# Nanobody design review: a Rad52/Rad22 family DNA repair protein from Chroococcales

Target sequence: MKLAEILNNLAQPVPKQKISKKGIFKDKKKIDEIDYIAWYNLCDLLDERCGIDGWSWSIKDVNQISNRLTLTGVLTIYGDDKSLTREATGTEDVDCSQYGDPSSNSEAMALRRCCAKFGLGRDLWR

Starting nanobody (VHH): QVQLVESGGGLVQAGDSLRVSCAGSGFDSLKRPTGWFRQAPGKEREFVASINLLGSTDYADSVRGRFTISRDNAESMMYLQMNSLKPEDTAVYYCAASRMFLTLSEKAEEYHYWGQGTQVTVSS

Predicted complex (target, then binder):
């Protein structure tokens, strides 16, 4: 499959079943709600739309300053003709643990942002 | 293709120690095993421990303080040192991996690759 075809597949709408909701809180009150795609669903979509060997994920520049973890995620899509790489940062407070998977937030954010740069789930970012 | 192979299971007595190992291989050499699960007969698969590339760990409460997860990044190996074993620890132990490098999870559905399992039996 050529890169252009893969990019078109990635930009297709995301099924509602793969979209999660997250409340945004201030002073313990819900003030907003956002839609997002959980990292494991992003991985499943990448496998489906690129093929299991059609993409790779890596991280670099992992750094903790004070209580914030920051990293750069690197997503590469491999077509038969050429490849394309996009990078994005992810960050999170290391002591903020509301969702039962606190260590995933910065990496998952980087993955979501990288995927959005390829069109995957972009409509969920405002 | 990613392949995960467990080894080191066996029959031991309560109070003994045992180390199980997981060898990872595949086309993406960066996909390394990051978690251990176990399943006793008639029960659901249960989280045991996880470790990320930076050495951060998480443990199920039932094993905390007795089990130690570790990894050798150079050899693509993951280990579970099990001390003070109890009959309740009897299960098939599975190693698992996800596509992620730092993300830890207690949920089996968030792991994309699984080994075939190694039996650990603890007699009283």
């Amino acid at each position: 499959m050529k890169l252009a075809e893969i990019l078109n597949n990635l930009a297709q709408p995301v099924p509602k079943q793969k979209i999660s909701k997250k409340g945004i809180f201030k002073d313990k009150k819900k003030i907003d709600e956002i839609d997002y795609i959980a990292w494991y669903n992003l991985c499943d979509l990448l496998d489906e739309r690129c093929g299991i060997d059609g993409w790779s994920w890596s991280i670099k520049d992992v750094n903790q300053i004070s209580n914030r973890l920051t990293l750069t995620g690197v997503l590469t899509i491999y077509g038969d003709d050429k490849s394309l790489t996009r990078e994005a940062t992810g960050t999170e407070d290391v002591d903020c643990s509301q969702y039962g998977d606190p260590s995933s937030n910065s990496e998952a954010m980087a993955l979501r942002r990288c995927c959005a740069k390829f069109g995957l789930g972009r409509d969920l970012w405002r | 293709q990613v392949q995960l192979v467990e080894s080191g299971g066996g029959l031991v007595q309560a109070g003994d120690s045992l180390r199980v190992s997981c060898a990872g291989s595949g086309f993406d050499s960066l996909k390394r095993p990051t978690g251990w699960f176990r399943q006793a007969p008639g029960k659901e698969r249960e989280f045991v421990a996880s470790i990320n590339l930076l050495g951060s760990t998480d443990y199920a409460d039932s094993v905390r303080g007795r089990f130690t997860i570790s990894r050798d990044n150079a050899e693509s190996m993951m280990y579970l040192q099990m001390n003070s074993l109890k009959p309740e620890d009897t299960a098939v132990y599975y190693c698992a991996a996800s596509r992620m490098f730092l993300t830890l999870s207690e949920k089996a559905e968030e792991y994309h690759y699984w080994g075939q399992g190694t039996q650990v039996t603890v007699s009283s």

The site combined target helices bearing Trp39, Cys43, Asp47, Glu107 and Leu111 with strands bearing Trp55, Trp57, Ser58 and Ile59. The starting binder engaged it through CDR3. Numbering is sequential along each chain, not by an antibody scheme.

All structures and binding outcomes here were computed, and none came from an assay. Each variant was built on and compared with the parent, the best design up to that point.

## 1. p.Pro33Gly + p.Ala108Pro

Neither binder Pro33 (CDR1) nor Ala108 (CDR3) touched the target steadily. The variant was predicted to be the stronger binder and became the parent. The new residues made no steady contact either, while binder Met100 shifted from target Leu111 to target Ala108. The contacts did not explain the gain, though altered loop flexibility might.

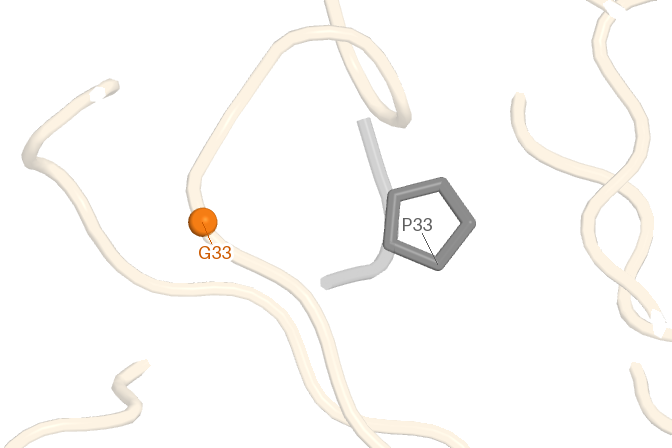
Close-up of p.Pro33Gly, with the old binder laid onto the new pose, old side chain gray and new orange; target residues, blue in these close-ups, are too distant to appear. Each close-up shows one of several predicted models, with close polar atoms joined by dashes; the description keeps to bonds found in a majority of the models.

## 2. p.Ser98Glu + p.His112Asn

In CDR3, binder Ser98 grazed target Trp39, and His112 had no steady partner. Modelled binding fell far below the parent's. No reliable pose emerged, possibly because glutamate added negative charge to a site already containing target Asp47.

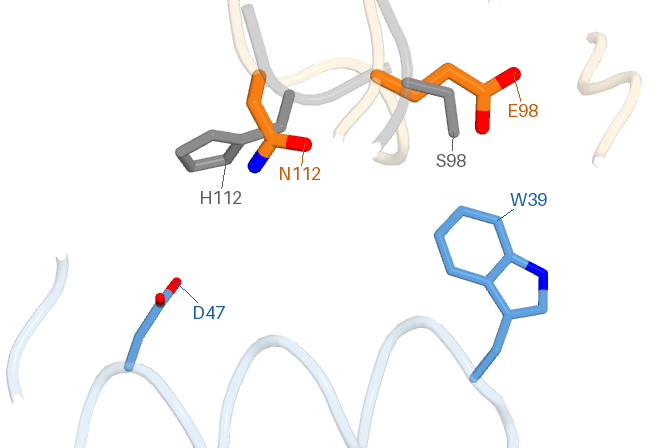
p.Ser98Glu + p.His112Asn, with target Trp39 and Asp47.

## 3. p.Leu54Lys + p.Phe101Leu

Binder Leu54 (CDR2) brushed target Val62 and Ser103. Binder Phe101 (CDR3) lay against target Trp57, Ser58 and Ile59, its backbone hydrogen-bonded to Glu107. With these mutations, predicted binding was weaker. Leu101 kept the backbone bond but lost target Trp57, and Lys54 only grazed Val62. The smaller leucine probably could not replace the ring's broad surface, although the lysine may have contributed.

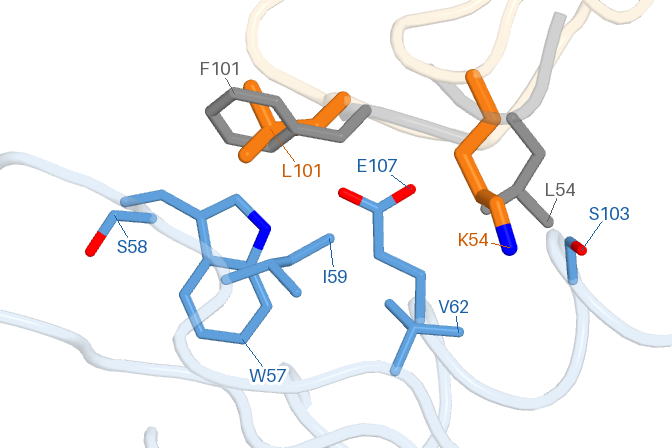
p.Leu54Lys + p.Phe101Leu, with target Trp57, Ser58, Ile59, Val62, Ser103 and Glu107.

## 4. p.Leu53Ile + p.Phe101Thr

Binder Leu53 (CDR2) and Phe101 both rested on target Ile59, with the ring also covering Trp57 and Ser58. The computed effect was a large drop in binding. Ile53 lost its contact, and Thr101 gave up target Trp57 and Ser58 while adding a hydrogen bond to Glu107. That bond apparently could not offset the lost packing.

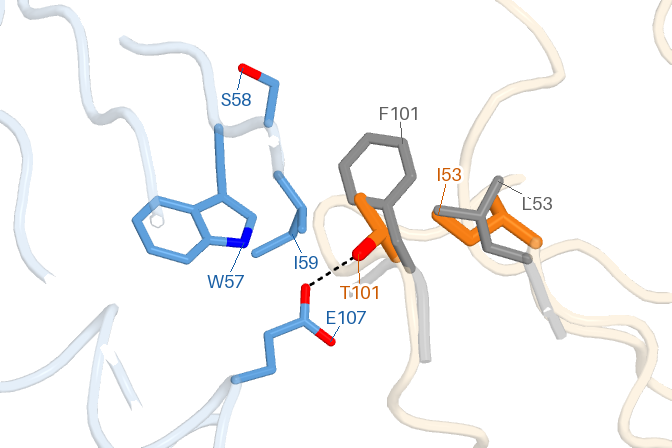
p.Leu53Ile + p.Phe101Thr, with target Trp57, Ser58, Ile59 and Glu107.

## 5. p.Arg99Tyr + p.Leu104Ser

In CDR3, binder Arg99 lay against target Cys43 and Trp55, hydrogen-bonded to the Cys43 backbone and formed a salt bridge with Asp47. Binder Leu104 skimmed target Ser104. The variant was expected to hold on about as tightly as the parent, which was retained. Tyr99 kept the packing and hydrogen-bonded to target Asp47, while binder Ser104 made no steady contact. A bulky hydrogen-bond donor could apparently stand in for the charge.

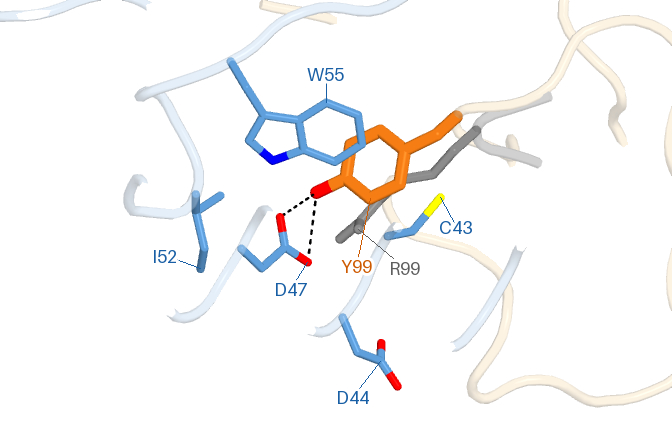
p.Arg99Tyr, with target Cys43, Asp44, Asp47, Ile52 and Trp55.

## 6. p.Leu54Ala + p.Leu104Asp

Both binder leucines made only glancing contacts, Leu54 with target Val62 and Ser103, and Leu104 with target Ser104. The variant was predicted to be a far weaker binder. It could not be placed confidently. Since serine had been tolerated at binder position 104, the new negative charge or the shortened side chain at 54 seemed the likelier cause.

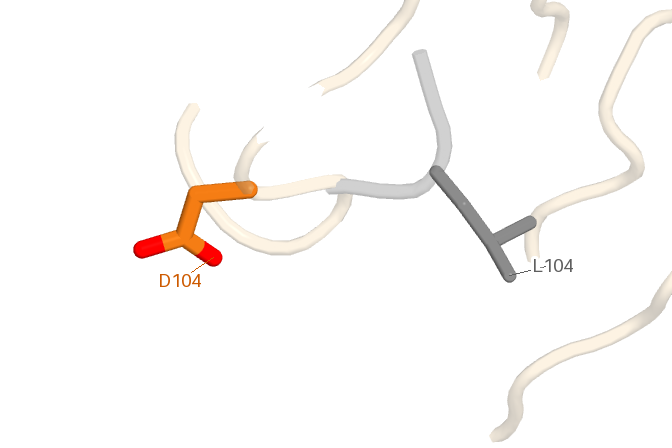
p.Leu104Asp laid onto the parent's pose, with no target residue near enough to draw.

## 7. p.Met100Ile + p.Phe101Pro

Binder Met100 (CDR3) nestled against target Trp39, Glu107 and Ala108, while Phe101 covered Trp57, Ser58 and Ile59. In the model, the variant badly underperformed the parent. Its pose was unresolved. Proline removed both the ring and the backbone NH available to target Glu107, and branched isoleucine may have fitted poorly where flexible methionine had sat.

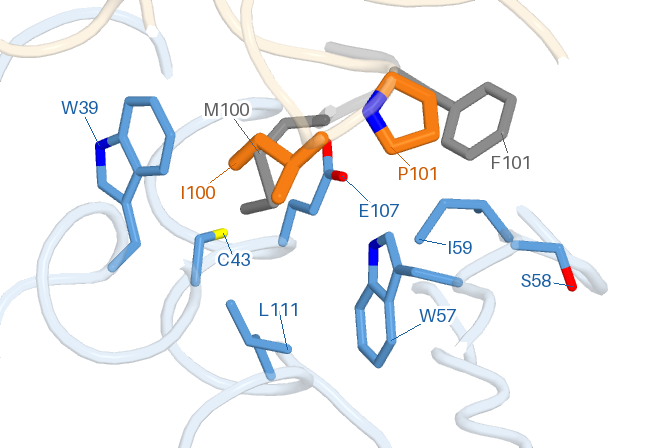
p.Met100Ile + p.Phe101Pro, with target Trp39, Trp57, Ile59, Glu107 and Leu111.

## 8. p.Arg32Thr + p.Ser98Ile

Binder Arg32 (CDR1) had no steady contact, and Ser98 lightly touched target Trp39. With both replaced, predicted binding was about the same, and the parent stayed. Ile98 packed against target Trp39, Thr32 remained unengaged, and binder Arg99 lost its packing on target Cys43. Small gains and losses may have cancelled.

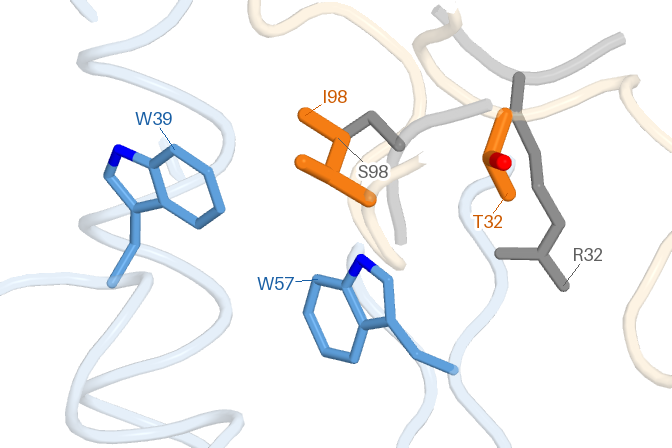
p.Arg32Thr + p.Ser98Ile, with target Trp39 and Trp57.

## 9. p.Leu53Phe + p.Met100Leu

Binder Leu53 contacted target Ile59, and Met100 contacted target Trp39, Glu107 and Ala108. Computed engagement was greatly reduced. No dependable pose was found. Both replacements were hydrophobic, so shape was the likely problem, whether from the bulkier ring at 53 or the shorter, branched chain at 100.

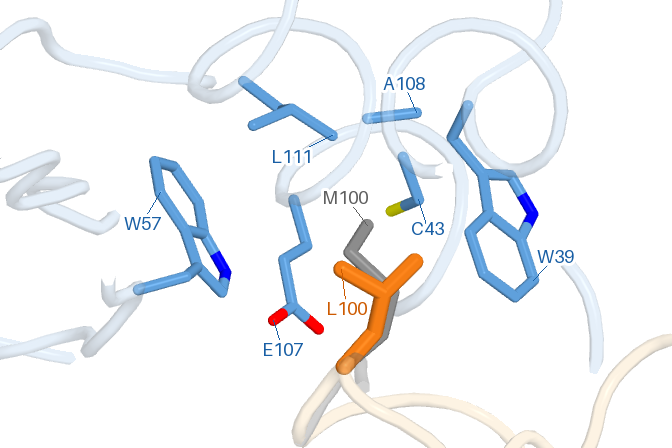
p.Met100Leu laid onto the parent's pose, with target Trp39, Glu107, Ala108 and Leu111.

## 10. p.Leu53Val + p.Leu54Phe + p.Arg99Lys

Binder Leu53 touched target Ile59, Leu54 brushed target Val62 and Ser103, and Arg99 bridged to target Asp47. The variant was expected to hold on more loosely than the parent. Lys99 preserved the salt bridge and packing but lost the hydrogen bond to target Cys43. Phe54 settled against target Val62, while Val53 fell short of Ile59. As tyrosine had been tolerated at binder position 99 without that bond, the CDR2 changes seemed more suspect.

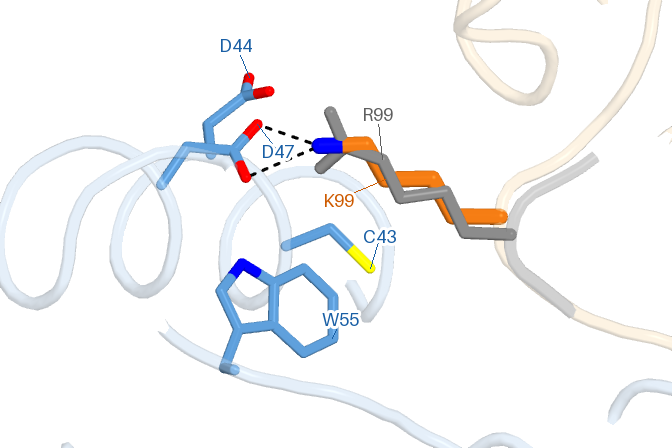
p.Arg99Lys, with target Cys43, Asp44, Asp47 and Trp55.

## 11. p.Phe101Tyr + p.Leu104Phe

Binder Phe101 covered target Trp57, Ser58 and Ile59, and binder Leu104 barely reached target Ser104. This variant was predicted to be the stronger binder and became the parent. Tyr101 kept the same contacts, and Phe104 had no steady partner. Binder Met100 regained target Leu111, while binder Thr103 regained Trp39 and a backbone bond to Glu107. The loop may have seated better, but similar shifts had appeared in weaker variants, leaving the gain unexplained.

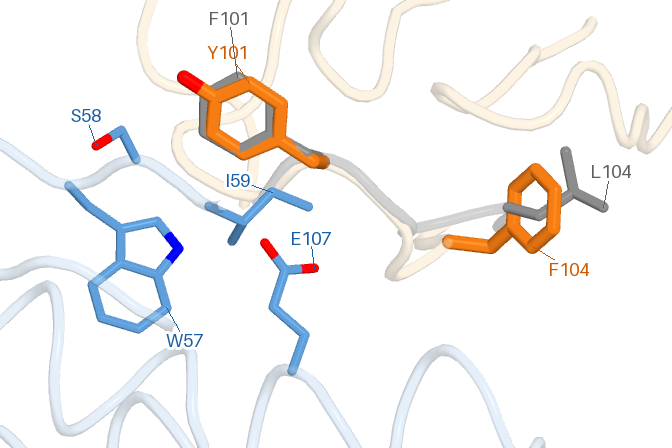
p.Phe101Tyr + p.Leu104Phe, with target Trp57, Ser58, Ile59 and Glu107.

## 12. p.Asn52Gly + p.Ser105Thr

Binder Asn52 (CDR2) had no steady contact, and Ser105 (CDR3) grazed target Trp39. The variant underperformed the parent in the model. Thr105 packed against target Trp39 and Gly52 stayed unengaged, so contacts did not account for the decline. Glycine may have loosened CDR2.

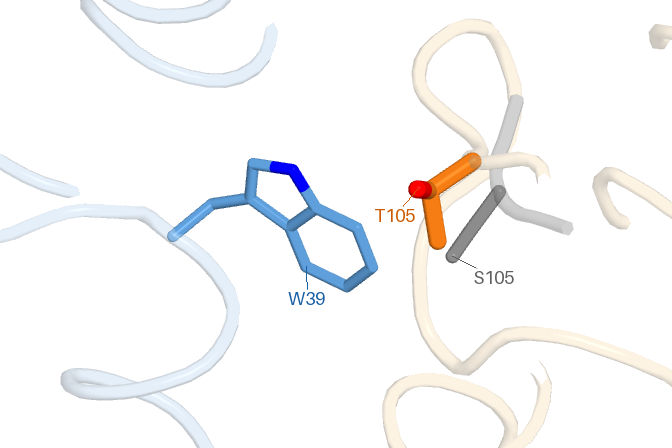
p.Asn52Gly + p.Ser105Thr is represented by p.Ser105Thr, with target Trp39.

## 13. p.Met100Ala + p.Leu102Phe

Binder Met100 lay against target Trp39, Glu107 and Leu111, and the backbone of binder Leu102 (CDR3) bonded to Glu107. With these mutations, predicted binding was far weaker. The model gave no trustworthy pose. Alanine probably left methionine's space unfilled, and phenylalanine may have crowded the neighbouring surface.

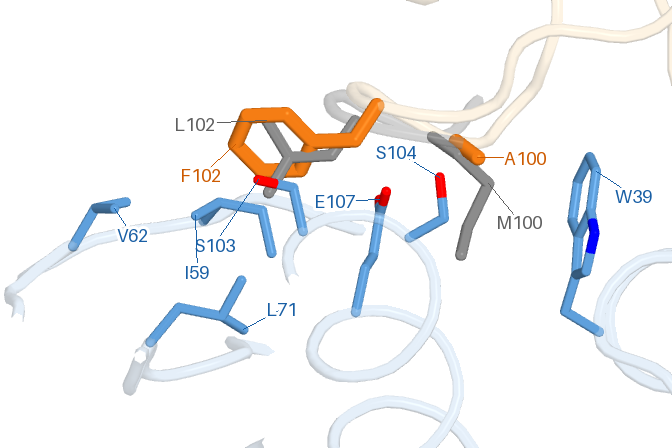
p.Met100Ala + p.Leu102Phe, with target Trp39, Ile59, Leu71 and Glu107.

## 14. p.Tyr101Phe + p.Thr103Asp

Binder Tyr101 covered target Trp57, Ser58 and Ile59. Binder Thr103 (CDR3) touched target Trp39 and hydrogen-bonded to Glu107 through both backbone and side chain. Computed binding dropped sharply. Phe101 retained the ring's contacts, whereas Asp103 lost the Glu107 bonds and bonded to target Asn105 instead. Phenylalanine had served in earlier parents, so repulsion between the aspartate and target Glu107 was the likelier cause.

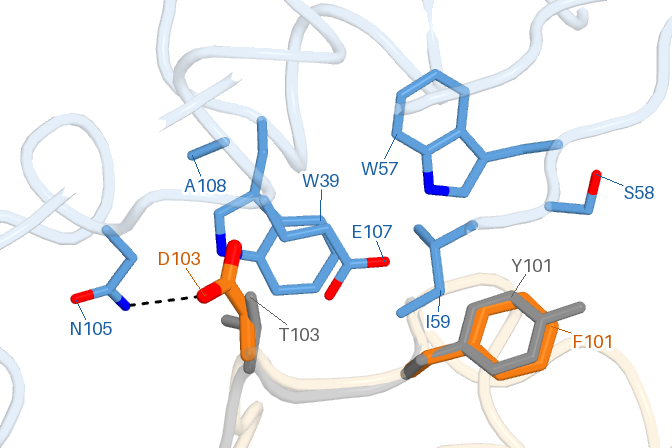
p.Tyr101Phe + p.Thr103Asp, with target Trp39, Trp57, Ile59, Asn105 and Glu107.

## 15. p.Ser56Lys + p.Thr103Ser + p.His112Phe

Binder Ser56 (CDR2) had no steady contact, Thr103 engaged target Trp39 and Glu107, and His112 rested on target Ile52. The variant was expected to hold on more tightly and became the parent. Lys56 formed a salt bridge with target Asp101, and binder Leu102 gained packing on target Ile59 and Leu71. Binder Ser103 and Phe112 made only light contacts, so threonine's hydrogen bonds appeared dispensable. The salt bridge plausibly helped, but no variant isolated it.

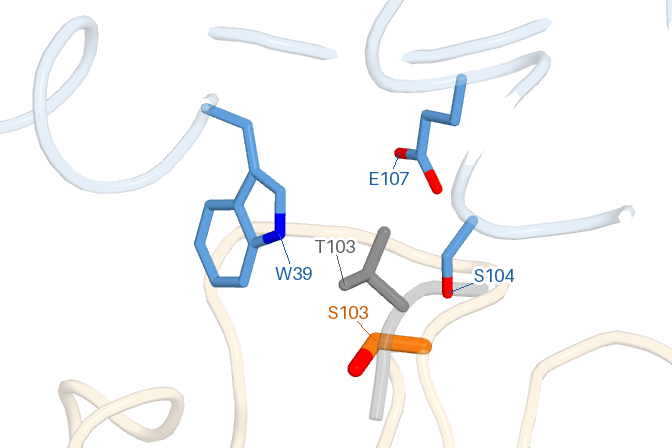
p.Thr103Ser, with target Trp39, Ser104 and Glu107.

## 16. p.Leu54Ile + p.Tyr101Asn + p.Leu102Arg

Binder Leu54 brushed target Val62, Leu69 and Ser103. Binder Tyr101 covered target Trp57, Ser58 and Ile59, and Leu102 met target Ile59, Leu71 and Ser103; both backbones bonded to Glu107. The variant was predicted to be a much weaker binder. No convincing pose remained, probably because polar and charged side chains now faced a largely hydrophobic patch.

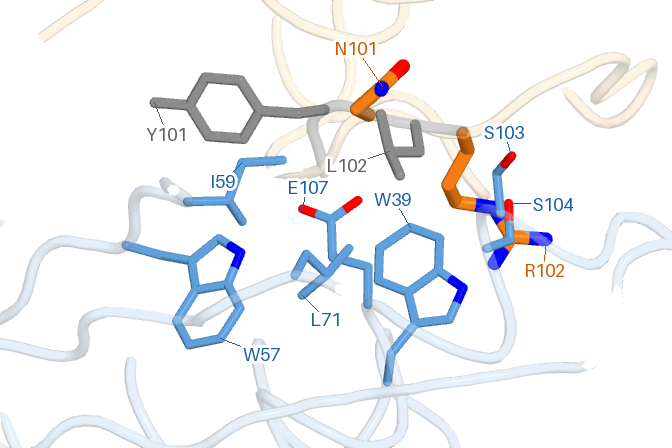
p.Tyr101Asn + p.Leu102Arg laid onto the parent's pose, with target Trp57, Ile59, Leu71 and Glu107.

## The best design and what the target wants

Variant 15 was the best overall, with a confidently modelled interface and far better predicted binding than the start. It carried p.Pro33Gly + p.Ser56Lys + p.Phe101Tyr + p.Thr103Ser + p.Leu104Phe + p.Ala108Pro + p.His112Phe.

Final sequence: QVQLVESGGGLVQAGDSLRVSCAGSGFDSLKRGTGWFRQAPGKEREFVASINLLGKTDYADSVRGRFTISRDNAESMMYLQMNSLKPEDTAVYYCAASRMYLSFSEKPEEYFYWGQGTQVTVSS

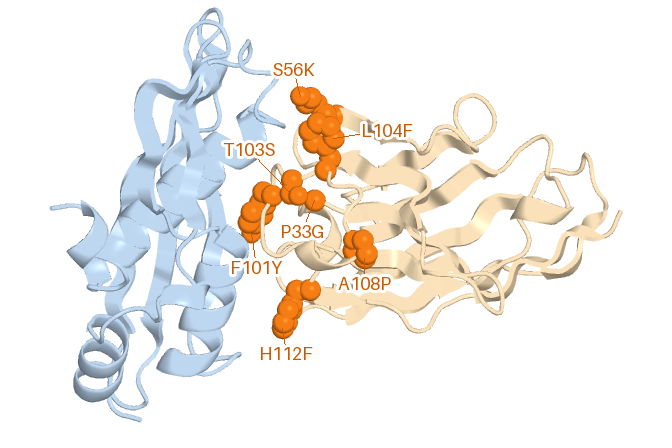
The whole final complex, with the target pale blue, the binder pale orange and side chains that differ from the start as orange spheres.

Because mutations were always combined, single-position preferences remained inferences. The predictions favored an interface carried by binder residues 99 to 102. Position 99 suited a large hydrogen-bond donor, arginine or tyrosine, reaching past target Cys43 and Trp55 to Asp47. Position 100 favored flexible methionine against target Trp39 and Leu111. Position 101 favored an aromatic ring over target Trp57, Ser58 and Ile59, and 102 favored leucine against target Ile59 and Leu71. Both of these backbones bonded to target Glu107.

Around that core, the predictions favored binder Leu53 on target Ile59, leucine at 54, Lys56 opposite target Asp101 and a small neutral residue at 103. In the final model, binder Phe104 also packed against target Asp101, and binder Glu110 against target Trp39. The predictions disfavored new acidic residues at binder positions 98, 103 and 104, branched or small residues at 100, loss of the ring at 101, and larger or charged residues at 102.